Antibody variants against a NUMOD1 domain-containing DNA-binding protein

The target was a NUMOD1 domain-containing DNA-binding protein from Mammaliicoccus, or possibly one domain of it.

Target sequence: MEFNITELNNLLKNYYKSKAEMARSLNISKSHLDKVLKGEGIGVKVIEGLKKECLIHNLEFAELTIPPKLILENQIVKSIEIIDSNNEVLASISSRDIIIKEGLDVLFNY

Starting antibody Fv: VH: EVKLQESGPSLVKPSQTLSLTCSVTGDTDSSYAWSWIRQFPGNRLEYMGFVNYNGNTKYNPSLKSRISITRDTSKNQYYLDLNSVTTEDTAVYYCANGDLDYWGQGTTVTVSS VL: DIELTQSPATLSVTPGNSVSISCRASQSLESSDGDNELFWYQQKSHESPRLLIKYDDELASGIPSRFSGSGSGTDFTLSINSVETEDLAVYFCQQDLNDLPTFGGGTKLEIK

Here is the predicted structure of the unmutated complex.
């Protein structure tokens, strides 16, 4: 997961009076926050803190992230839809949420 | 670095709205919020609230029904409006940054008939 | 709200002597990184407050080394070593641990 450094810094500028206040809200140190504002040191605890702060401020957590680009046939894919034989959508996955796990491949059989 | 200057009327009648302006100049790279603080006769200091870069505010609950802090980004100015004043609102009013390490000179406001 | 109680209310000293000013908080001011969110200000007559001490014991830029801060938890002290005549002022502690900063009632330092 990649983070948008500009949007992380906008979170600070728009919702907190100081870095000290933001650090307290995330329950991390001020020095750790300096790393977070550079897109570093963002583990599970920090991610959960950022999600909570986004809820408090009525923001979507996804806005703090950089969506992955999936390119197929020189086009950027924005979503994948899983459909049945009647073309009814069974699932839709945003490109932001697409993760190809280790050991999985796309195979074409005819 | 940052320089702040308060301005506005020095005398306001009871029941009126107190309106003050904070003008900010100088280096603002690390300022994320602008605060208003007042000092009553007898030296007691009271934090009133702040406004962020995007216009978000947070107010002292004791003032929440009467206070409004706003901004004009084109002028680098921040405003305090305090409604329905009484003689108990007589104070020196300061603007400051969010960390409270840069303060204006203060402006004395007397509420009197 | 976190209440800050300063003592004494007034303090009188001869130049060259040292003084201490107390600030007691209604709850611990220690943040998660171990810093105390306690600040000291000096206010001379007809002036705005001036930051002296940050985070309990860190001297603010441009402040003489005769000023120092100490304390932990709920009990904090501003010390002025070898008081000078220009130190005539009111001194305030201020906390910023939660969403609402609050100030102590002030200690007036008088110079004999």
């Amino acid at each position: 997961m990649e983070f948008n450094i500009t949007e992380l810094n906008n979170l600070l500028k728009n919702y907190y009076k100081s870095k000290a206040e933001m650090a307290r809200s995330l329950n991390i140190s001020k020095s750790h926050l300096d790393k977070v504002l550079k897109g570093e040191g963002i583990g599970v605890k920090v991610i959960e803190g950022l999600k909570k702060e986004c809820l408090i401020h009525n923001l979507e957590f996804a806005e703090l992230t950089i969506p992955p680009k999936l390119i197929l046939e020189n086009q950027i894919v924005k979503s994948i839809e899983i459909i049945d034989s009647n073309n009814e959508v069974l699932a839709s996955i945003s490109s932001r949420d697409i993760i190809i796990k280790e050991g999985l491949d796309v195979l074409f059989n005819y | 670095e940052v320089k702040l200057q308060e301005s506005g009327p020095s005398l306001v009648k009871p029941s009126q709205t107190l309106s003050l302006t904070c003008s900010v100049t100088g280096d603002t790279d690390s300022s994320y919020a602008w605060s208003w603080i007042r000092q009553f006769p007898g030296n007691r200091l009271e934090y009133m609230g702040f406004v962020n870069y995007n216009g978000n505010t947070k107010y002292n609950p004791s003032l929440k029904s009467r206070i409004s802090i706003t901004r004009d980004t084109s002028k680098n100015q921040y405003y305090l409006d305090l409604n329905s004043v009484t003689t108990e609102d007589t104070a020196v009013y300061y603007c400051a940054n969010g960390d409270l390490d840069y303060w204006g000179q203060g402006t004395t406001v007397t509420v009197s008939s | 709200d976190i209440e800050l109680t300063q003592s004494p209310a007034t303090l009188s000293v001869t130049p060259g002597n040292s003084v201490s000013i107390s600030c007691r908080a209604s709850q611990s001011l220690e943040s998660s990184d171990g810093d105390n969110e306690l600040f000291w200000y000096q206010q001379k007559s007809h002036e705005s407050p001036r930051l002296l001490i940050k985070y309990d014991d860190e001297l603010a830029s441009g402040i003489p080394s005769r000023f120092s801060g100490s304390g932990s938890g709920t009990d904090f002290t501003l010390s002025i070593n070898s008081v000078e005549t220009e130190d005539l002022a009111v001194y305030f502690c201020q906390q910023d641990l939660n969403d609402l900063p609050t100030f102590g009632g002030g200690t007036k330092l008088e110079i004999k």

All structures and binding effects described here were predicted by computation, not measured in a laboratory.

Against the starting design, the H:N56R + L:D33E + L:E37Y variant won on predicted affinity. (H: and L: mark the antibody's heavy and light chains, each numbered sequentially; unprefixed residues are the target's.) In CDR-H2, H:N56 had hydrogen-bonded to the N14 backbone, whereas the longer, positive arginine bonded to the Y15 backbone and formed a salt bridge with E21. In CDR-L1, L:E33 traded the aspartate's salt bridge with K30 for one with K45 and lay along N27, I28 and S29. L:Y37 gave up salt bridges with R24 and K30 to rest against A20 and R24. Any of these could have helped, and all three entered the baseline, the best design so far.

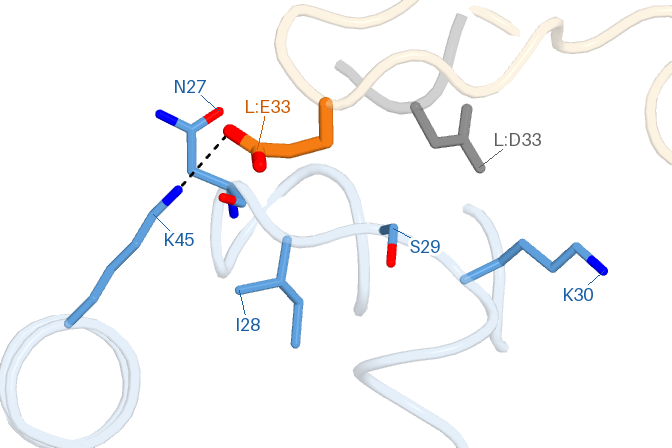
L:D33E is shown near target N27, I28, S29, K30 and K45, with the old side chain gray, the new one orange and the target's residues blue. Throughout, dashed lines are the polar contacts of just the one model drawn; only those that persist from model to model count as bonds in the text.

With H:Y32E + L:D35W + L:L97Y in place, the binder was predicted to underperform the baseline by a wide margin. H:Y32 in CDR-H1 had lain against L12, K13, K17 and S18, L:D35 had contacted S29 and K30, and L:L97 had bonded to R24 through its backbone. The variant could not be placed reliably, so its contacts were unknown. Losing a broad aromatic surface and crowding in larger rings elsewhere were both plausible causes.

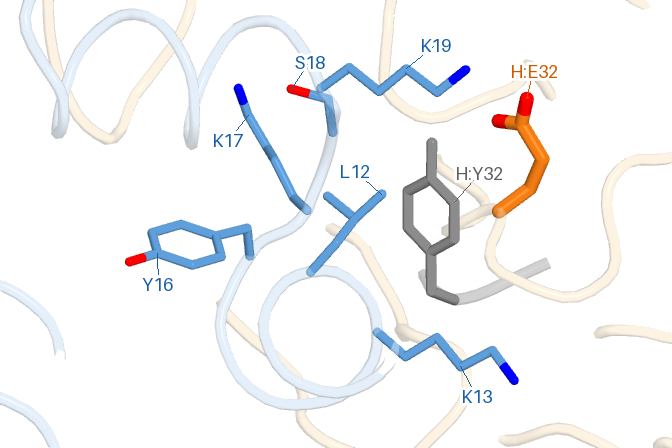
H:Y32E is shown with target L12, K13 and Y16 through K19.

H:N52K left the binder about as potent as the baseline in the prediction. This CDR-H2 asparagine had hydrogen-bonded to the N14 backbone. Lysine stretched along Y15, Y16 and K17, bonding to the Y15 backbone and pairing with E21, but H:R56 lost those same two interactions. One positive side chain had apparently just displaced another, and the substitution was not kept.

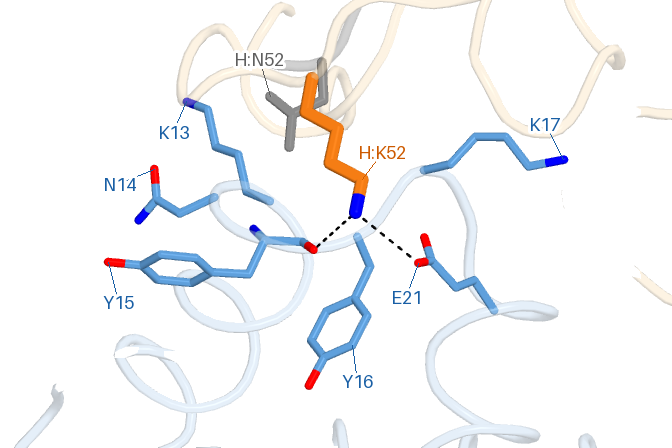
H:N52K is shown with target K13 through K17 and E21.

Comparing H:S31N with the baseline on predicted binding gave roughly a tie. The CDR-H1 serine had only grazed K13, and asparagine found no lasting partner. This small polar exchange at the rim seemed to matter little, and serine stayed.

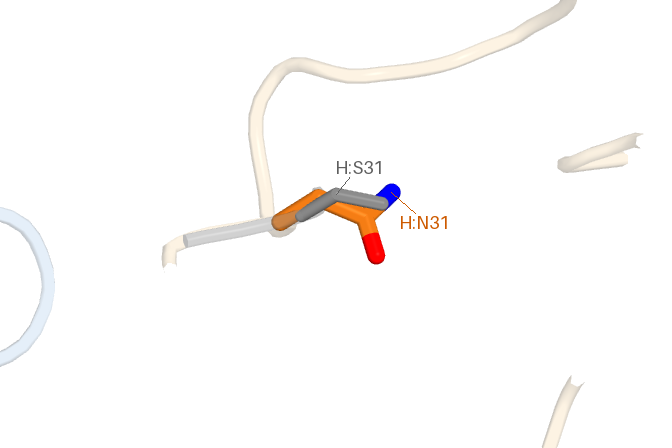
H:S31N is shown, with no target residue close enough to be drawn.

Against the baseline, the H:Y32D + H:D99Q + L:D99H variant lost heavily on predicted affinity. It removed the H:Y32 ring, altered the CDR-H3 residue touching S18, and took away the salt bridge between L:D99 in CDR-L3 and R24. No dependable pose emerged. L:D99 had also sat near the like-charged E21, but any relief of that repulsion was evidently outweighed.

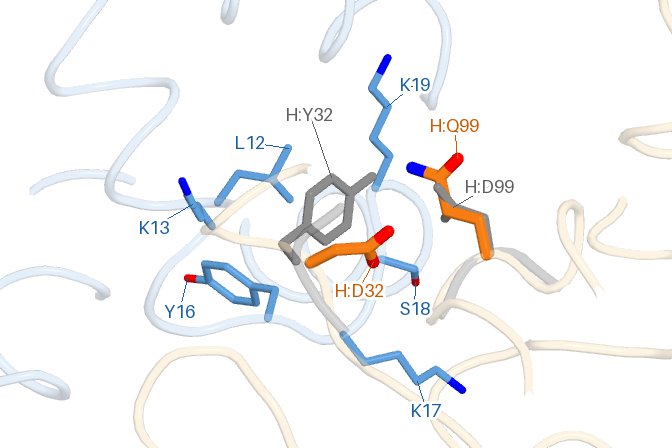
H:Y32D and H:D99Q are shown with target L12, K13 and Y16 through K19, the variant laid onto the earlier design's pose.

With H:F50G + L:D96S in place, modelled binding fell far below the baseline. H:F50 in CDR-H2 had pressed against K17, while L:D96 in CDR-L3 had formed salt bridges with K17 and R24. A ring beside a lysine's hydrocarbon stem and an acid at its tip suit both parts of that side chain. Removing both supports may explain the loss, although the variant's pose was too uncertain to confirm it.

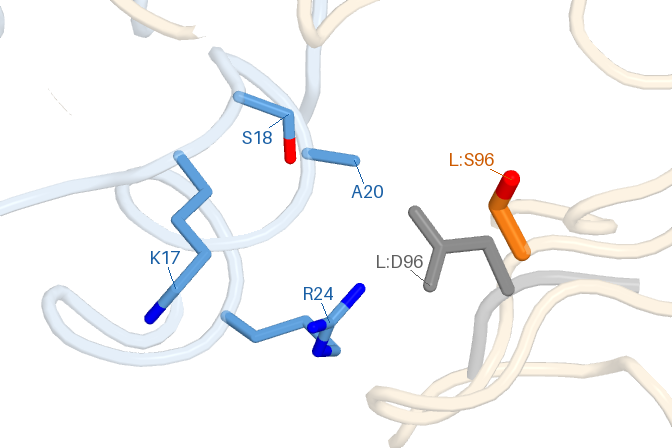
L:D96S is shown with target K17, S18, A20 and R24.

H:Y32F + L:Y55I + L:D96L was predicted to make the binder less potent than the baseline. Phenylalanine kept the ring at H:32 without its hydroxyl, isoleucine replaced a CDR-L2 tyrosine lying against A20 and K30, and leucine removed the acid facing K17 and R24. Leucine cannot balance those charges, a possible cost, but without a trustworthy pose the three effects could not be separated.

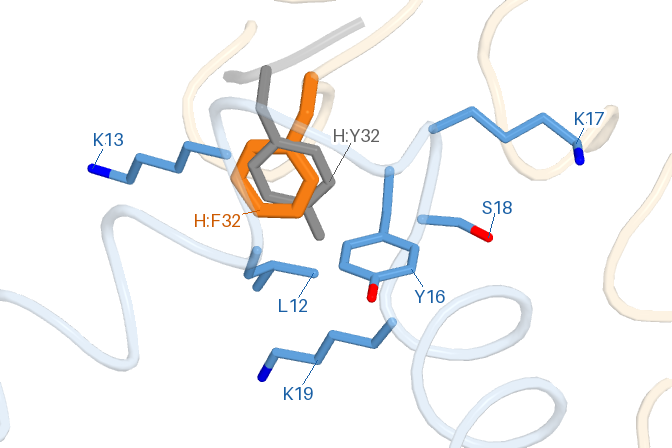
H:Y32F is shown with target L12, K13 and Y16 through K19.

For H:G98K + L:D99E + L:P101R versus the baseline, the predicted advantage went strongly to the baseline. H:G98 in CDR-H3 and L:P101 in CDR-L3 had both brushed K17, and L:D99 had paired with R24. The new complex was not modelled with confidence. Glutamate preserved the charge at L:99, so suspicion fell more on the long, positive side chains introduced beside K17.

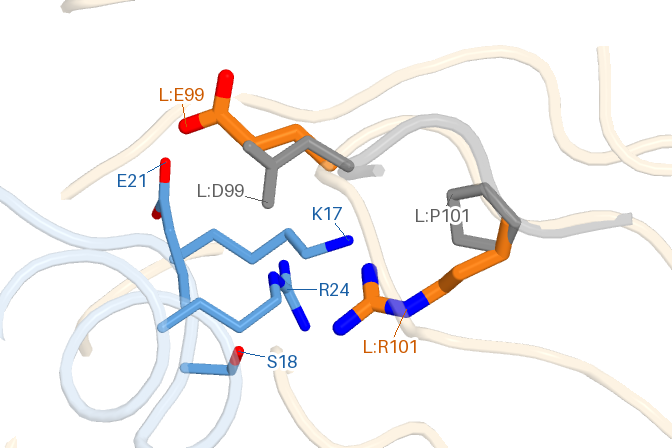
L:D99E and L:P101R are shown with target K17, S18, E21 and R24, the variant laid onto the earlier design's pose.

The H:G98D + L:D96E + L:L97K variant lost badly to the baseline on computed affinity. Again no reliable pose was found. L:96 stayed acidic, but lysine put a positive charge at L:97, whose backbone had bonded to R24, and aspartate added bulk where H:G98 had approached K17 and S18. Repulsion or crowding could have been responsible.

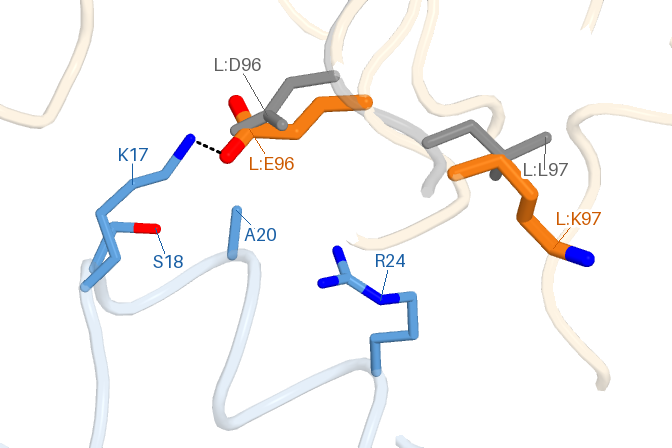
L:D96E and L:L97K are shown with target K17, S18, A20 and R24.

With H:F50R + L:E58I in place, the binder underperformed the baseline in the prediction. H:R50 still touched K17, as phenylalanine had, but brought a like charge close to it. It also paired with E21, while H:R56 lost its hold on E21 and Y15. In CDR-L2, L:I58 gave up the glutamate's salt bridge and only skimmed K30. Both substitutions thus appeared to worsen the charge match, and neither was kept.

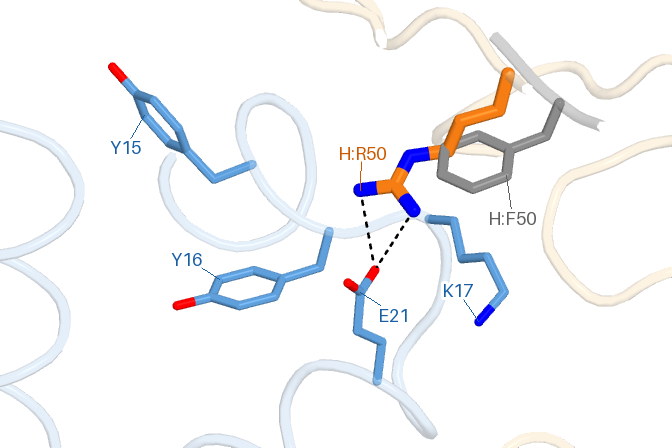
H:F50R is shown with target Y15, Y16, K17 and E21.

H:L100M + L:D96E rendered the binder more potent than the baseline, as modelled. In CDR-H3, methionine lightly touched K17, where leucine had made no steady contact. L:E96 kept the salt bridge with K17 and its backbone bond to R24, lost the salt bridge with R24, and gained a hydrogen bond to S18 and contact with A20. H:Y47 and the H:G98 backbone also engaged K17. A closer fit around that lysine probably helped, though neither substitution was tested alone. Both joined the baseline, and the earlier loss involving L:D96E now looked more attributable to its companions.

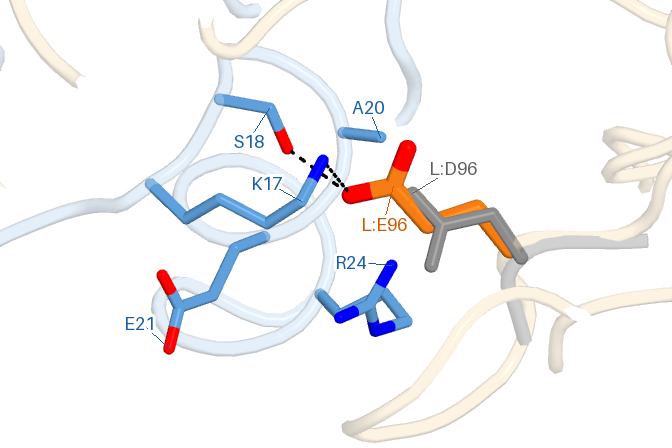
L:D96E is shown with target K17, S18, A20, E21 and R24.

For H:N52I + L:Y37N + L:E96R against the baseline, predicted binding favored the baseline by far. Isoleucine removed the side chain that had bonded to N14, asparagine removed the ring against A20 and R24, and arginine reversed the charge facing K17. The reversal was a likely culprit, but the variant had no credible pose in which to check it.

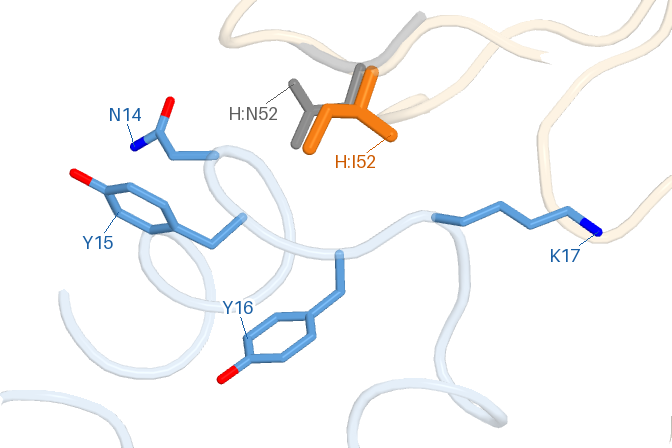
H:N52I is shown with target N14 through K17.

Against the baseline, the L:N98E variant roughly tied on predicted affinity. At this CDR-L3 position, both side chains made only glancing contact with R24. An acid near an arginine seemed to offer little unless it actually formed a salt bridge, and asparagine was retained.

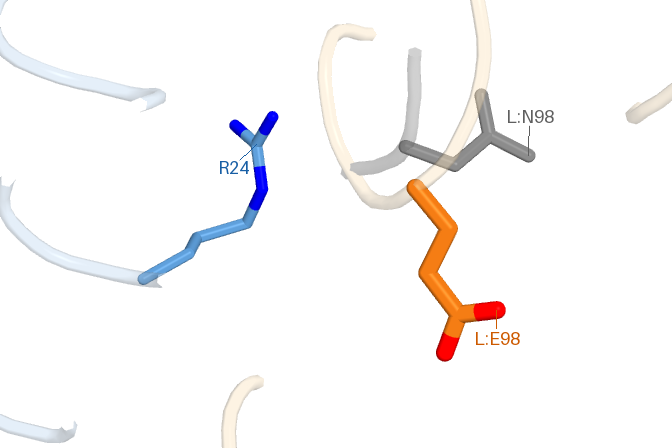
L:N98E is shown with target R24.

With H:N52T in place, the binder was predicted to outperform the baseline. Threonine gave up the hydrogen bond to the N14 backbone and nestled against Y15 and Y16. Its neighbors adjusted: H:Y53 met N14, and H:N54 touched Y15 and now bonded to N14 backbone to backbone. The compact side chain may have let CDR-H2 settle closer without disturbing H:R56, as lysine had done. This single substitution was carried forward.

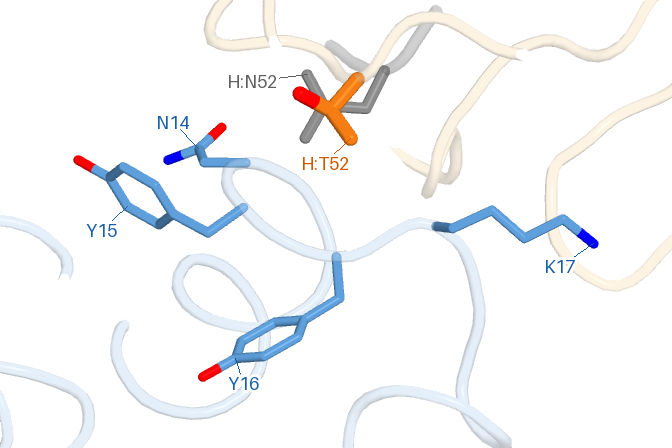
H:N52T is shown with target N14 through K17.

H:S31I + H:T52W was expected to leave the binder far less potent than the baseline. H:I31 just reached K13, where serine had lacked a steady contact. H:W52 still lay against Y15 and Y16 and even bonded to the Y16 backbone, but H:Y53 and H:N54 lost their contacts with N14. The bulky ring may have propped the loop away, although a cost from isoleucine could not be excluded.

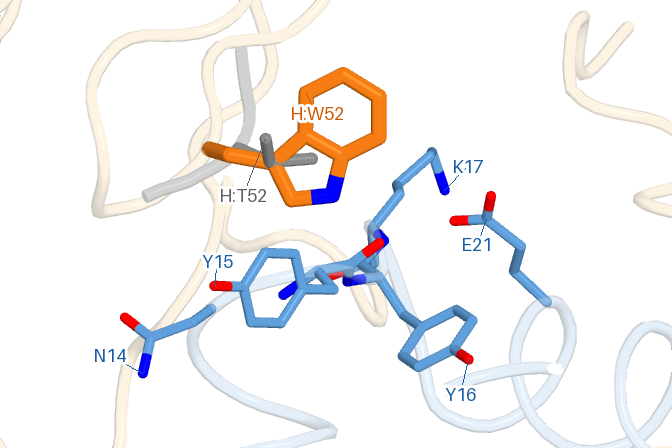
H:T52W is shown with target N14 through K17 and E21.

For H:N54D + L:D56N versus the baseline, the predicted advantage went to the variant. H:D54 kept the backbone pairing with N14 and the contact with Y15, while L:56 in CDR-L2 had no steady target contact before or after. Elsewhere, H:S31 gained hydrogen bonds to the Y16 and K17 backbones and H:Y32 paired with the K13 backbone, while H:Y32 left L12 and H:T52 left Y15. The substituted residues' own contacts did not explain the gain. Both substitutions were kept.

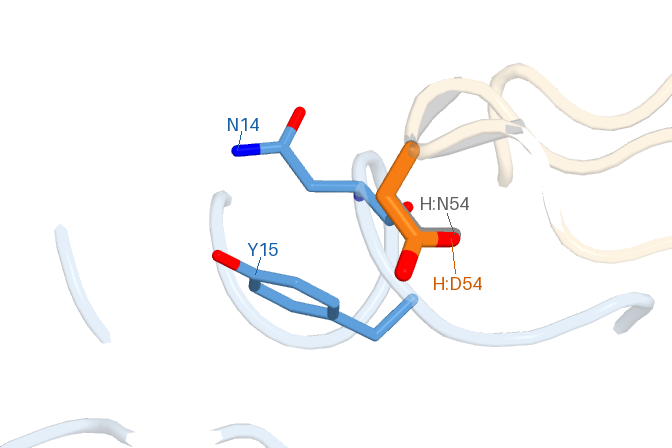
H:N54D is shown with target N14 and Y15.

That variant was the best overall, with a confidently modelled interface and far better predicted binding than the start. It carried H:N52T + H:N54D + H:N56R + H:L100M + L:D33E + L:E37Y + L:D56N + L:D96E.

Final sequence: VH: EVKLQESGPSLVKPSQTLSLTCSVTGDTDSSYAWSWIRQFPGNRLEYMGFVTYDGRTKYNPSLKSRISITRDTSKNQYYLDLNSVTTEDTAVYYCANGDMDYWGQGTTVTVSS VL: DIELTQSPATLSVTPGNSVSISCRASQSLESSEGDNYLFWYQQKSHESPRLLIKYNDELASGIPSRFSGSGSGTDFTLSINSVETEDLAVYFCQQELNDLPTFGGGTKLEIK

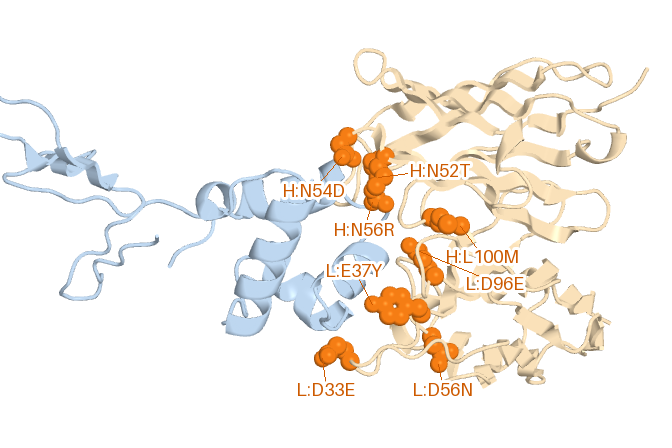
The whole final complex is shown with the target pale blue, the binder pale orange and the side chains that differ from the start as orange spheres.

Taken together, the predictions favored enclosing target K17 with an aromatic ring at H:50, small residues at H:33 and H:98, and glutamate at L:96. Along K13 to Y16, they favored hydrogen bonds to the target's backbone, with serine at H:31, tyrosine at H:32 and compact threonine at H:52, the only substitution shown to help on its own. The preferred design matched charges with H:R56 at E21, L:E33 at K45 and L:E58 at K30, and set the tyrosines L:Y37 and L:Y55 against A20 and the neighboring R24 or K30.

The predictions argued against positive charge near K17 or R24, removing the acid at L:96 or the rings at H:32 and H:50, and a bulky ring at H:52, though each warning came from combined substitutions. A second positive residue competing for E21 brought no predicted benefit, nor did an acid that merely came near R24.